# Fitting a minibinder to a DUF2887 protein

Our target was a DUF2887 domain-containing protein from Oscillatoriophycideae: MRTDSLFYKVFQTLPGTFFELLEENSQLAQNYNFKAVELKELAKRTDGVFLPKRDGDPIYFVEVQFQKDEDLYYRLMQEVFVYLGQNRWQHGWQAVVFWAKRSLDTGIPRCYDGEVQTGYLRSQNPR

We began with this 63-residue minibinder: MTPEEKREQRRELRNLLRYLTRELNKHLRRRAAGVATDEDEDKIIIVRALIRKGERELAKVNQ

Computed backbone of the complex, before any changes:
């Protein structure tokens, strides 16, 4: 699992935490199931995806990283587009990365500018 | 929330808190042994915050 396993468990148990980190209403979690999904073309499972219960809400593809990882953004977007194509998804989606801190963030590649939302766990108040 | 739903949520939260506490102690032992990495230090800060959040959520279920 590429997303930190600690956060996989947190999102499974307290999915509102993800939406709080996005500065959204934590009650949005009630409209989502958090799970790993199969990517048949890659013979892999993703780390974790917030799948909406209603098609009008966007899918969130999530990575949480505590180490420098220069390939993270490329890997994330590959998984996103494989999933979207595999399922012929026609509705909204968002790719999200939470780094433990800003100094780990390698930067969104220019080819994906505007396609990824980033956040930093240590730049937020501990709660 | 039904009594059954409350029992299930309390169980899940206690399991999460037990897991988070084991993870925190793992990183603290590495610090005490002088082998903590930058990742360990980040984890200590963040896991403590997650434990506090989990404790608040458990308290809400008990209300």
């Amino acid at each position: 699992m590429r997303t930190d396993s600690l956060f996989y468990k947190v999102f499974q148990t307290l999915p509102g935490t993800f939406f709080e980190l996005l500065e959204e209403n934590s009650q949005l979690a009630q409209n989502y199931n958090f799970k790993a999904v199969e990517l048949k073309e890659l013979a892999k499972r993703t780390d974790g995806v917030f799948l909406p219960k209603r098609d009008g809400d966007p899918i969130y593809f999530v990575e949480v990283q505590f180490q420098k990882d220069e390939d993270l953004y490329y890997r994330l977007m590959q998984e996103v587009f494989v999933y979207l194509g595999q399922n012929r998804w026609q509705h909204g989606w968002q790719a999200v990365v939470f780094w433990a801190k800003r100094s780990l963030d390698t930067g969104i590649p220019r080819c994906y500018d505007g396609e990824v939302q980033t956040g930093y766990l240590r730049s937020q108040n501990p709660r | 929330m039904t009594p059954e739903e409350k029992r299930e949520q309390r169980r899940e939260l206690r399991n999460l808190l037990r897991y988070l506490t084991r993870e925190l102690n793992k990183h603290l032992r590495r610090r005490a042994a002088g082998v903590a990495t930058d990742e360990d230090e980040d984890k200590i800060i963040i896991v403590r915050a997650l434990i506090r959040k989990g404790e608040r959520e458990l308290a809400k279920v008990n209300q």

The binder laid two helices across a hydrophobic site formed by the target's Leu6, Phe7, Val10, Leu14, Phe66 and Leu121, bordered by the charged Asp4, Glu20, Lys101 and Arg122. All the structures and binding effects here were computed, and none was measured in a laboratory.

## 1. Position 19

We first changed the binder's tyrosine 19 to phenylalanine. Tyr19, in the first helix, rested on the target's Leu6 and Lys9.

Predicted affinity stood above that of the starting design, and we kept the substitution. Phe19 held the same partners, while the binder's Glu23 left Leu6. A ring without a hydroxyl may suit this nonpolar spot better.

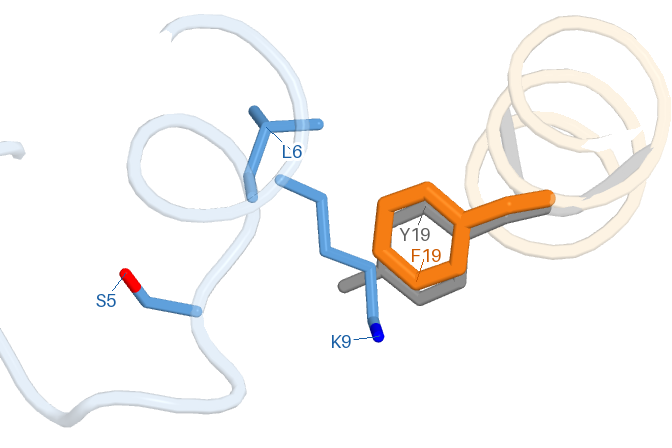
Tyrosine 19 to phenylalanine near Leu6 and Lys9, with the old side chain gray, the new one orange and target residues blue. The close-ups each come from a single predicted structure, whose polar contacts are dashed; only those that persist from model to model count as bonds in the text.

## 2. Positions 12, 16 and 46

This mutant took glutamate 12 to aspartate, leucine 16 to isoleucine and isoleucine 46 to glutamine. Glu12 grazed the target's Thr13, and Leu16 lay against its Lys9, Val10, Thr13 and Leu14. Ile46, in the second helix, nestled among the target's Phe7, Phe66, Ala100, Leu121 and Arg122.

The predicted verdict was greatly reduced binding, with no reliable placement on the target. Burying a polar amide among hydrophobic residues was one plausible cause.

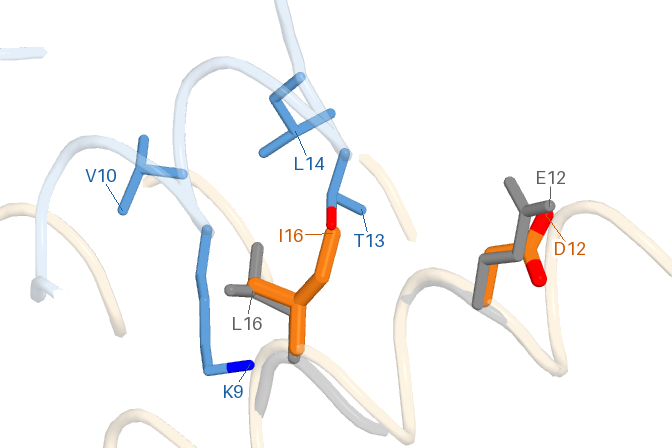
Leucine 16 to isoleucine and glutamate 12 to aspartate, overlaid on the earlier pose near Val10, Thr13 and Leu14.

## 3. Positions 16, 19 and 42

Next came leucine 16 to glutamine, phenylalanine 19 to tyrosine and aspartate 42 to methionine. Leu16 and Phe19 covered the target's first helix, while Asp42 formed salt bridges with its Lys101 and Arg122.

Against the best design so far, this mutant was predicted to be far weaker, and its position was uncertain. Losing both a hydrophobic anchor and a paired charge could explain that.

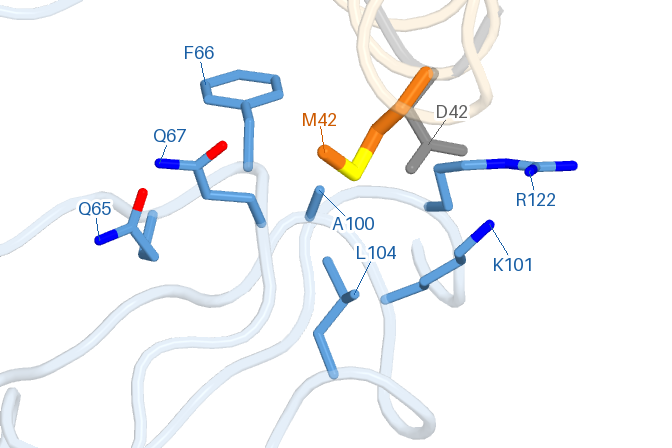
Aspartate 42 to methionine, overlaid on the earlier pose near Lys101 and Arg122.

## 4. Positions 20, 38 and 39

Here we had leucine 20 to arginine, aspartate 38 to glutamate and glutamate 39 to aspartate. Leu20 brushed the target's Leu6 and Val10, Asp38 paired with its Lys101, and Glu39 leaned on its Phe66.

The mutant was expected to lose much of its affinity, and no dependable complex emerged. Arginine may have fitted poorly beside hydrophobic residues, though the shorter Asp39 was also suspect.

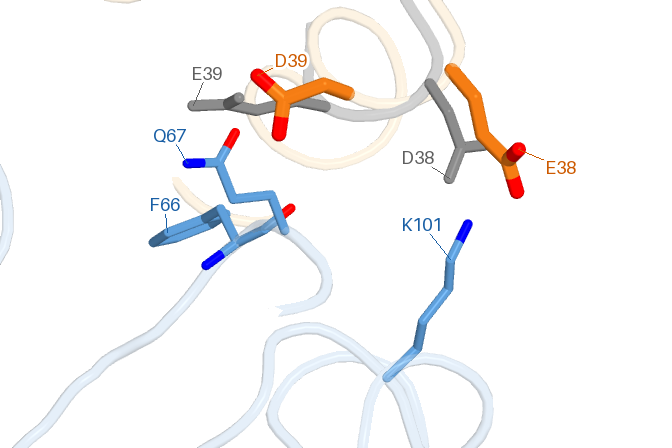
Glutamate 39 to aspartate and aspartate 38 to glutamate, overlaid on the earlier pose near Phe66 and Lys101.

## 5. Positions 38, 45 and 56

This mutant combined aspartate 38 to glutamate, isoleucine 45 to tryptophan and arginine 56 to glutamine. Asp38 paired with the target's Lys101, Ile45 touched its Arg122, and Arg56 had no lasting partner.

Modelled affinity rose above that of the best design so far, so all three went forward. Glu38 preserved the salt bridge, Trp45 lay on Arg122, and Gln56 stayed free; the binder's Lys53 left the target's Thr17. An indole offers arginine a broad face, which may have helped, but no mutant isolated it.

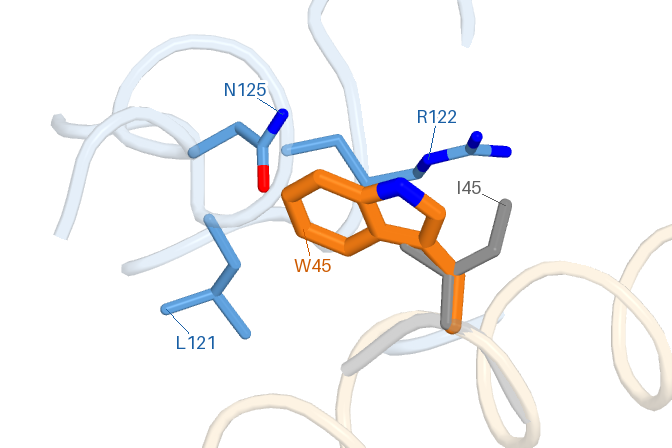
Isoleucine 45 to tryptophan near Leu121, Arg122 and Asn125.

## 6. Positions 13, 16 and 42

We then tried leucine 13 to asparagine, leucine 16 to asparagine and aspartate 42 to glutamate. Both leucines touched the target's Leu14, and Asp42 bridged its Lys101 and Arg122.

The computed verdict was sharply reduced binding, without a trustworthy pose. The asparagines probably stripped away hydrophobic cover, obscuring whatever the longer acid did.

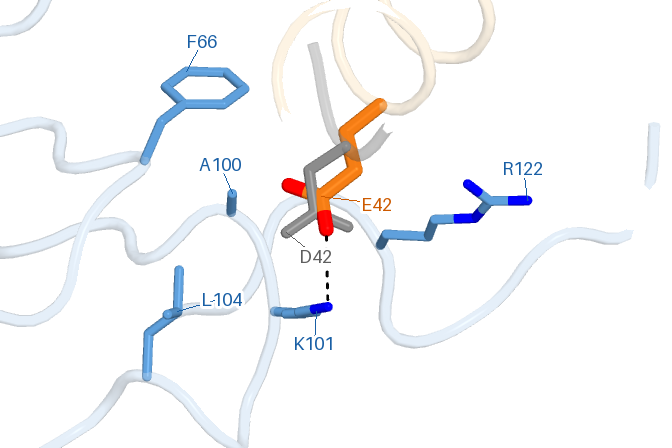
Aspartate 42 to glutamate near Lys101 and Arg122.

## 7. Positions 13, 20 and 39

Now came leucine 13 to methionine, leucine 20 to isoleucine and glutamate 39 to aspartate. On the target, Leu13 met Leu14, Leu20 skimmed Leu6 and Val10, and Glu39 met Phe66.

Compared with the best design so far, this one was predicted to be much weaker. Met13 and Ile20 matched the old contacts, but Asp39 hardly reached Phe66. The binder's Val47 and Glu57 also lost the target's Leu6 and Leu14, suggesting a looser fit overall.

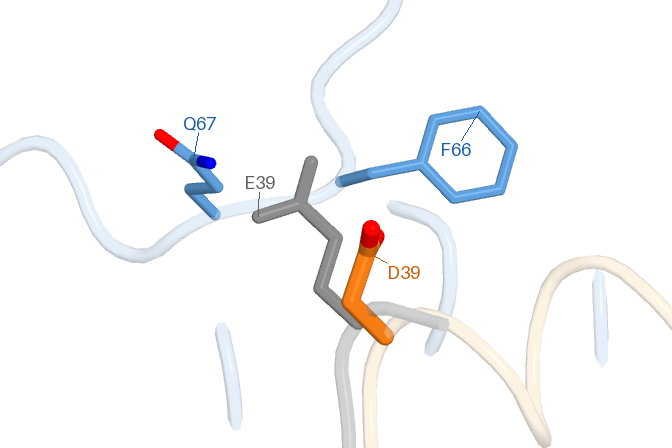
Glutamate 39 to aspartate near Phe66 and Gln67.

## 8. Positions 38, 42 and 50

The substitutions were glutamate 38 to glutamine, aspartate 42 to leucine and leucine 50 to isoleucine. Both acids paired with the target's Lys101, Asp42 also with Arg122, and Leu50 sat on its Leu6, Phe7 and Val10.

This mutant was predicted to lose a great deal of affinity. The salt bridges vanished and Ile50 lost Leu6, although the binder's Trp45 gained the target's Leu121. Leaving that basic patch without partners was a likely cost.

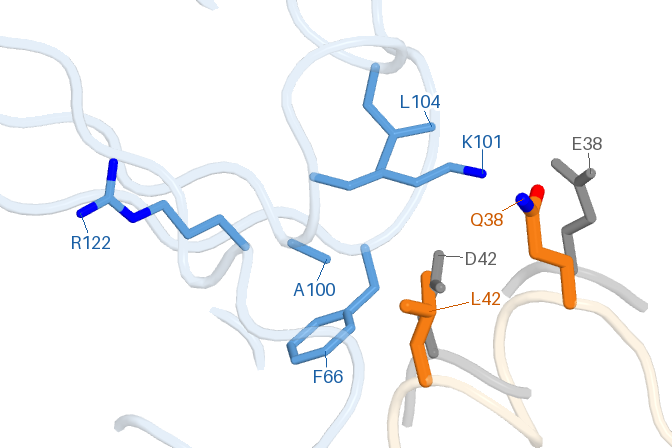
Aspartate 42 to leucine and glutamate 38 to glutamine near Ala100, Lys101 and Arg122.

## 9. Positions 20, 38 and 42

Next we took leucine 20 to tryptophan, glutamate 38 to methionine and aspartate 42 to glutamate. Leu20 lightly touched the target's Leu6 and Val10, while the acids shared its Lys101.

Predicted affinity fell far below that of the best design so far, and the binder could not be placed reliably. Crowding at 20, lost charge at 38 or extra length at 42 could each have contributed.

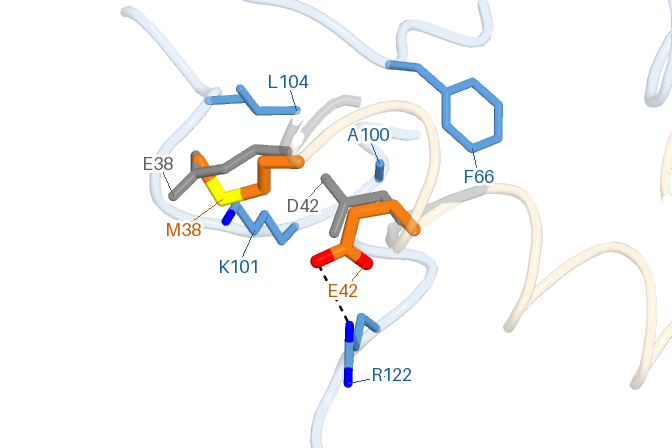
Aspartate 42 to glutamate and glutamate 38 to methionine near Lys101 and Arg122.

## 10. Position 57

This was glutamate 57 to aspartate alone. Glu57, late in the second helix, rested against the target's Leu14.

The modelled verdict was greatly reduced binding. Asp57 only grazed Leu14. Aspartate offers less nonpolar surface and favors helices less, which may have mattered, though the contact change seemed small for such a drop.

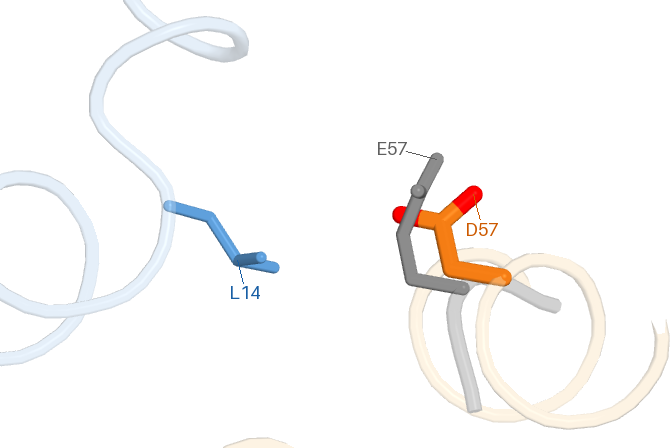
Glutamate 57 to aspartate near Leu14.

## 11. Positions 42, 43 and 47

We combined aspartate 42 to asparagine, lysine 43 to glycine and valine 47 to isoleucine. Asp42 bridged the target's Lys101 and Arg122, Lys43 lay on its Phe66, and Val47 on its Leu6.

Beside the best design so far, the mutant was computed to be far weaker. Asn42 traded the salt bridges for hydrogen bonds to Arg122 and the Phe66 backbone. Ile47 kept Leu6, but Gly43 scarcely touched Phe66 and the binder's Glu39 lost it. Lost charge and a glycine-loosened helix were both plausible causes.

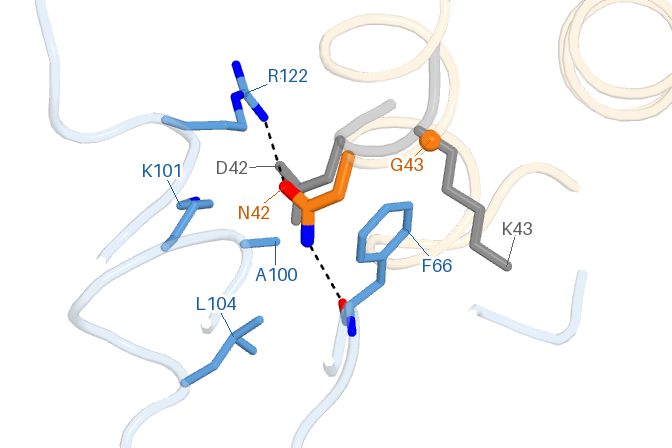
Aspartate 42 to asparagine and lysine 43 to glycine near Phe66, Lys101 and Arg122.

## 12. Positions 9, 46 and 49

Here we changed glutamine 9 to arginine, isoleucine 46 to valine and alanine 49 to tyrosine. Gln9 brushed the target's Thr13 and Leu14, Ile46 occupied the hollow by its Phe7 and Phe66, and Ala49 had no steady contact.

The mutant was predicted to gain affinity and became the best design so far. Arg9 hydrogen-bonded to the target's Thr13 backbone, and Tyr49 reached its Asn125. Val46 kept Phe7, Phe66 and Leu121 but released Ala100 and Arg122. The binder's Asp42 gained Phe66, while its Leu13 left Leu14. Longer reach at the edges may have helped, but the credit could not be divided.

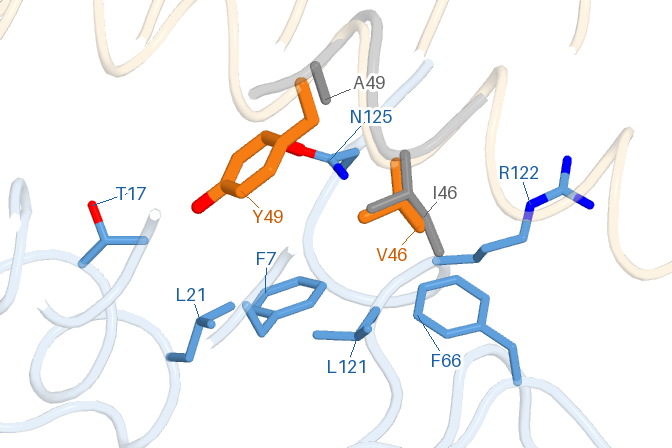
Isoleucine 46 to valine and alanine 49 to tyrosine near Phe7, Phe66, Leu121 and Asn125.

## 13. Position 35

We tried valine 35 to isoleucine in the binder's loop, where Val35 had no stable contact with the target.

Predicted affinity stood about level with that of the best design so far, so we retained valine. Ile35 also stayed clear, which probably explained the tie, although the binder's Tyr49 picked up the target's Leu21.

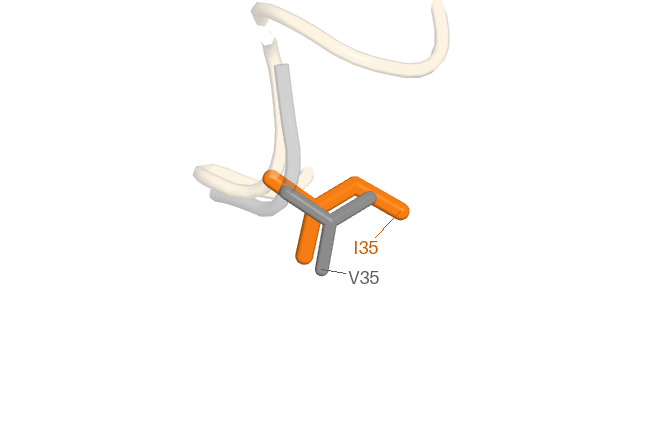
Valine 35 to isoleucine, with no target residue near enough to draw.

## 14. Positions 43, 56 and 57

Then came lysine 43 to methionine, glutamine 56 to arginine and glutamate 57 to aspartate. Lys43 touched the target's Phe66 and paired with its Asp4, Gln56 was free, and Glu57 met its Leu14.

The predicted verdict was reduced binding. Met43 kept Phe66 without the salt bridge, Arg56 found no partner, and the binder's Leu20 settled on the target's Leu6. The lost charge pair may have hurt, as may Asp57, even though it held Leu14 this time.

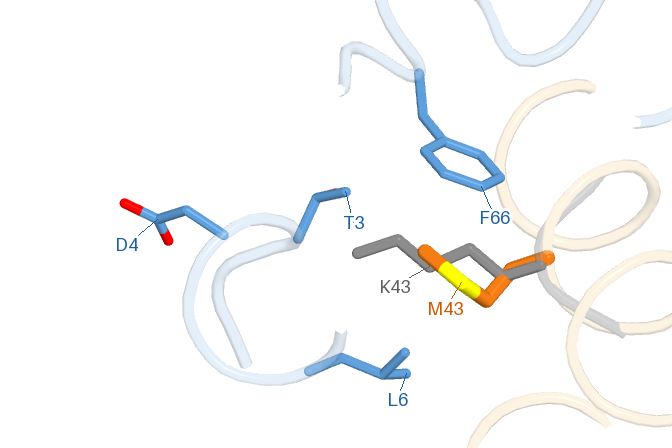
Lysine 43 to methionine near Asp4 and Phe66.

## 15. Position 52

This mutant changed arginine 52 to methionine. Arg52, in the second helix, had no persistent partner on the target.

It was predicted to be roughly equivalent to the best design so far, and we left it aside. Met52 found no partner either, so the position likely mattered little, though the binder's Trp45 lost contact with the target's Asn125.

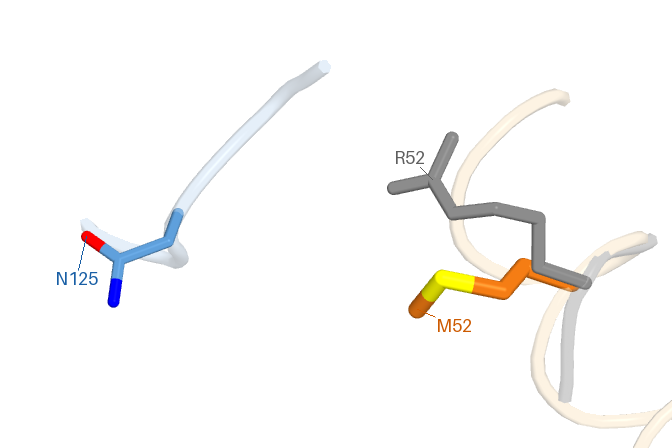
Arginine 52 to methionine near Asn125.

## 16. Positions 16, 19 and 50

We changed leucine 16 to isoleucine, phenylalanine 19 to tyrosine and leucine 50 to isoleucine. On the target, Leu16 spanned Lys9, Val10, Thr13 and Leu14, Phe19 covered Leu6 and Lys9, and Leu50 met Phe7 and Val10.

The mutant was expected to lose much of its affinity. Tyr19 and Ile50 kept their partners, but Ile16 lost Val10 and Leu14, and the binder's Glu39 came near the target's like-charged Asp4. Isoleucine's branching close to the backbone may have spoiled the fit at 16, adding to the cost of Tyr19.

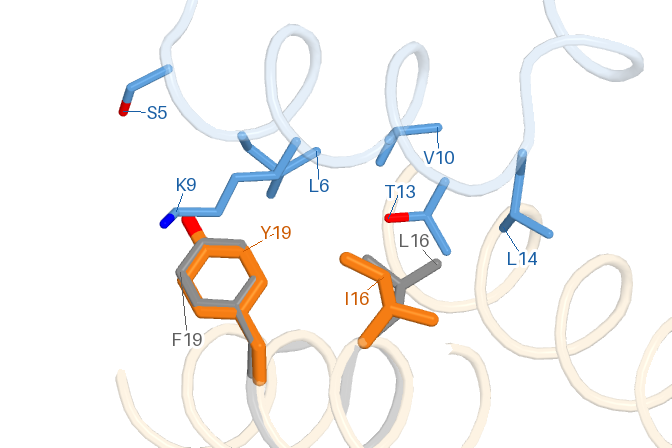
Leucine 16 to isoleucine and phenylalanine 19 to tyrosine near Leu6, Val10 and Leu14.

## What the target wanted

The best design overall was mutant 12, which also carried the substitutions of mutants 1 and 5: MTPEEKRERRRELRNLLRFLTRELNKHLRRRAAGVATEEDEDKIWVVRYLIRKGEQELAKVNQ

Its interface was modelled with confidence, and its predicted binding was far better than at the start.

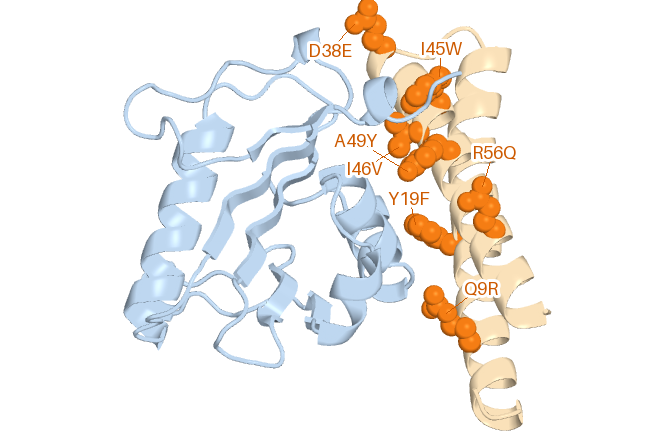
The final complex, with the target pale blue, the binder pale orange and side chains changed from the start as orange spheres.

The predictions favored a hydrophobic center built from the binder's Leu16, Phe19, Val46, Val47 and Leu50. Around it, they favored complementary charges: Glu38 and Asp42 facing the target's Lys101 and Arg122, Lys43 facing its Asp4, and Lys53 its Glu20. At the edges, the binder's Arg9 reached the target's backbone, and its aromatic Trp45 and Tyr49 covered the stretch around the target's Arg122 and Asn125.

They disfavored tyrosine at binder position 19 and aspartate at 57, each compared directly. Evidence from combined substitutions, and so less certain, also argued against polar residues in the center, replacing Leu16, Leu20 or Asp42, shortening Glu39, and removing the charge at 38 or 43.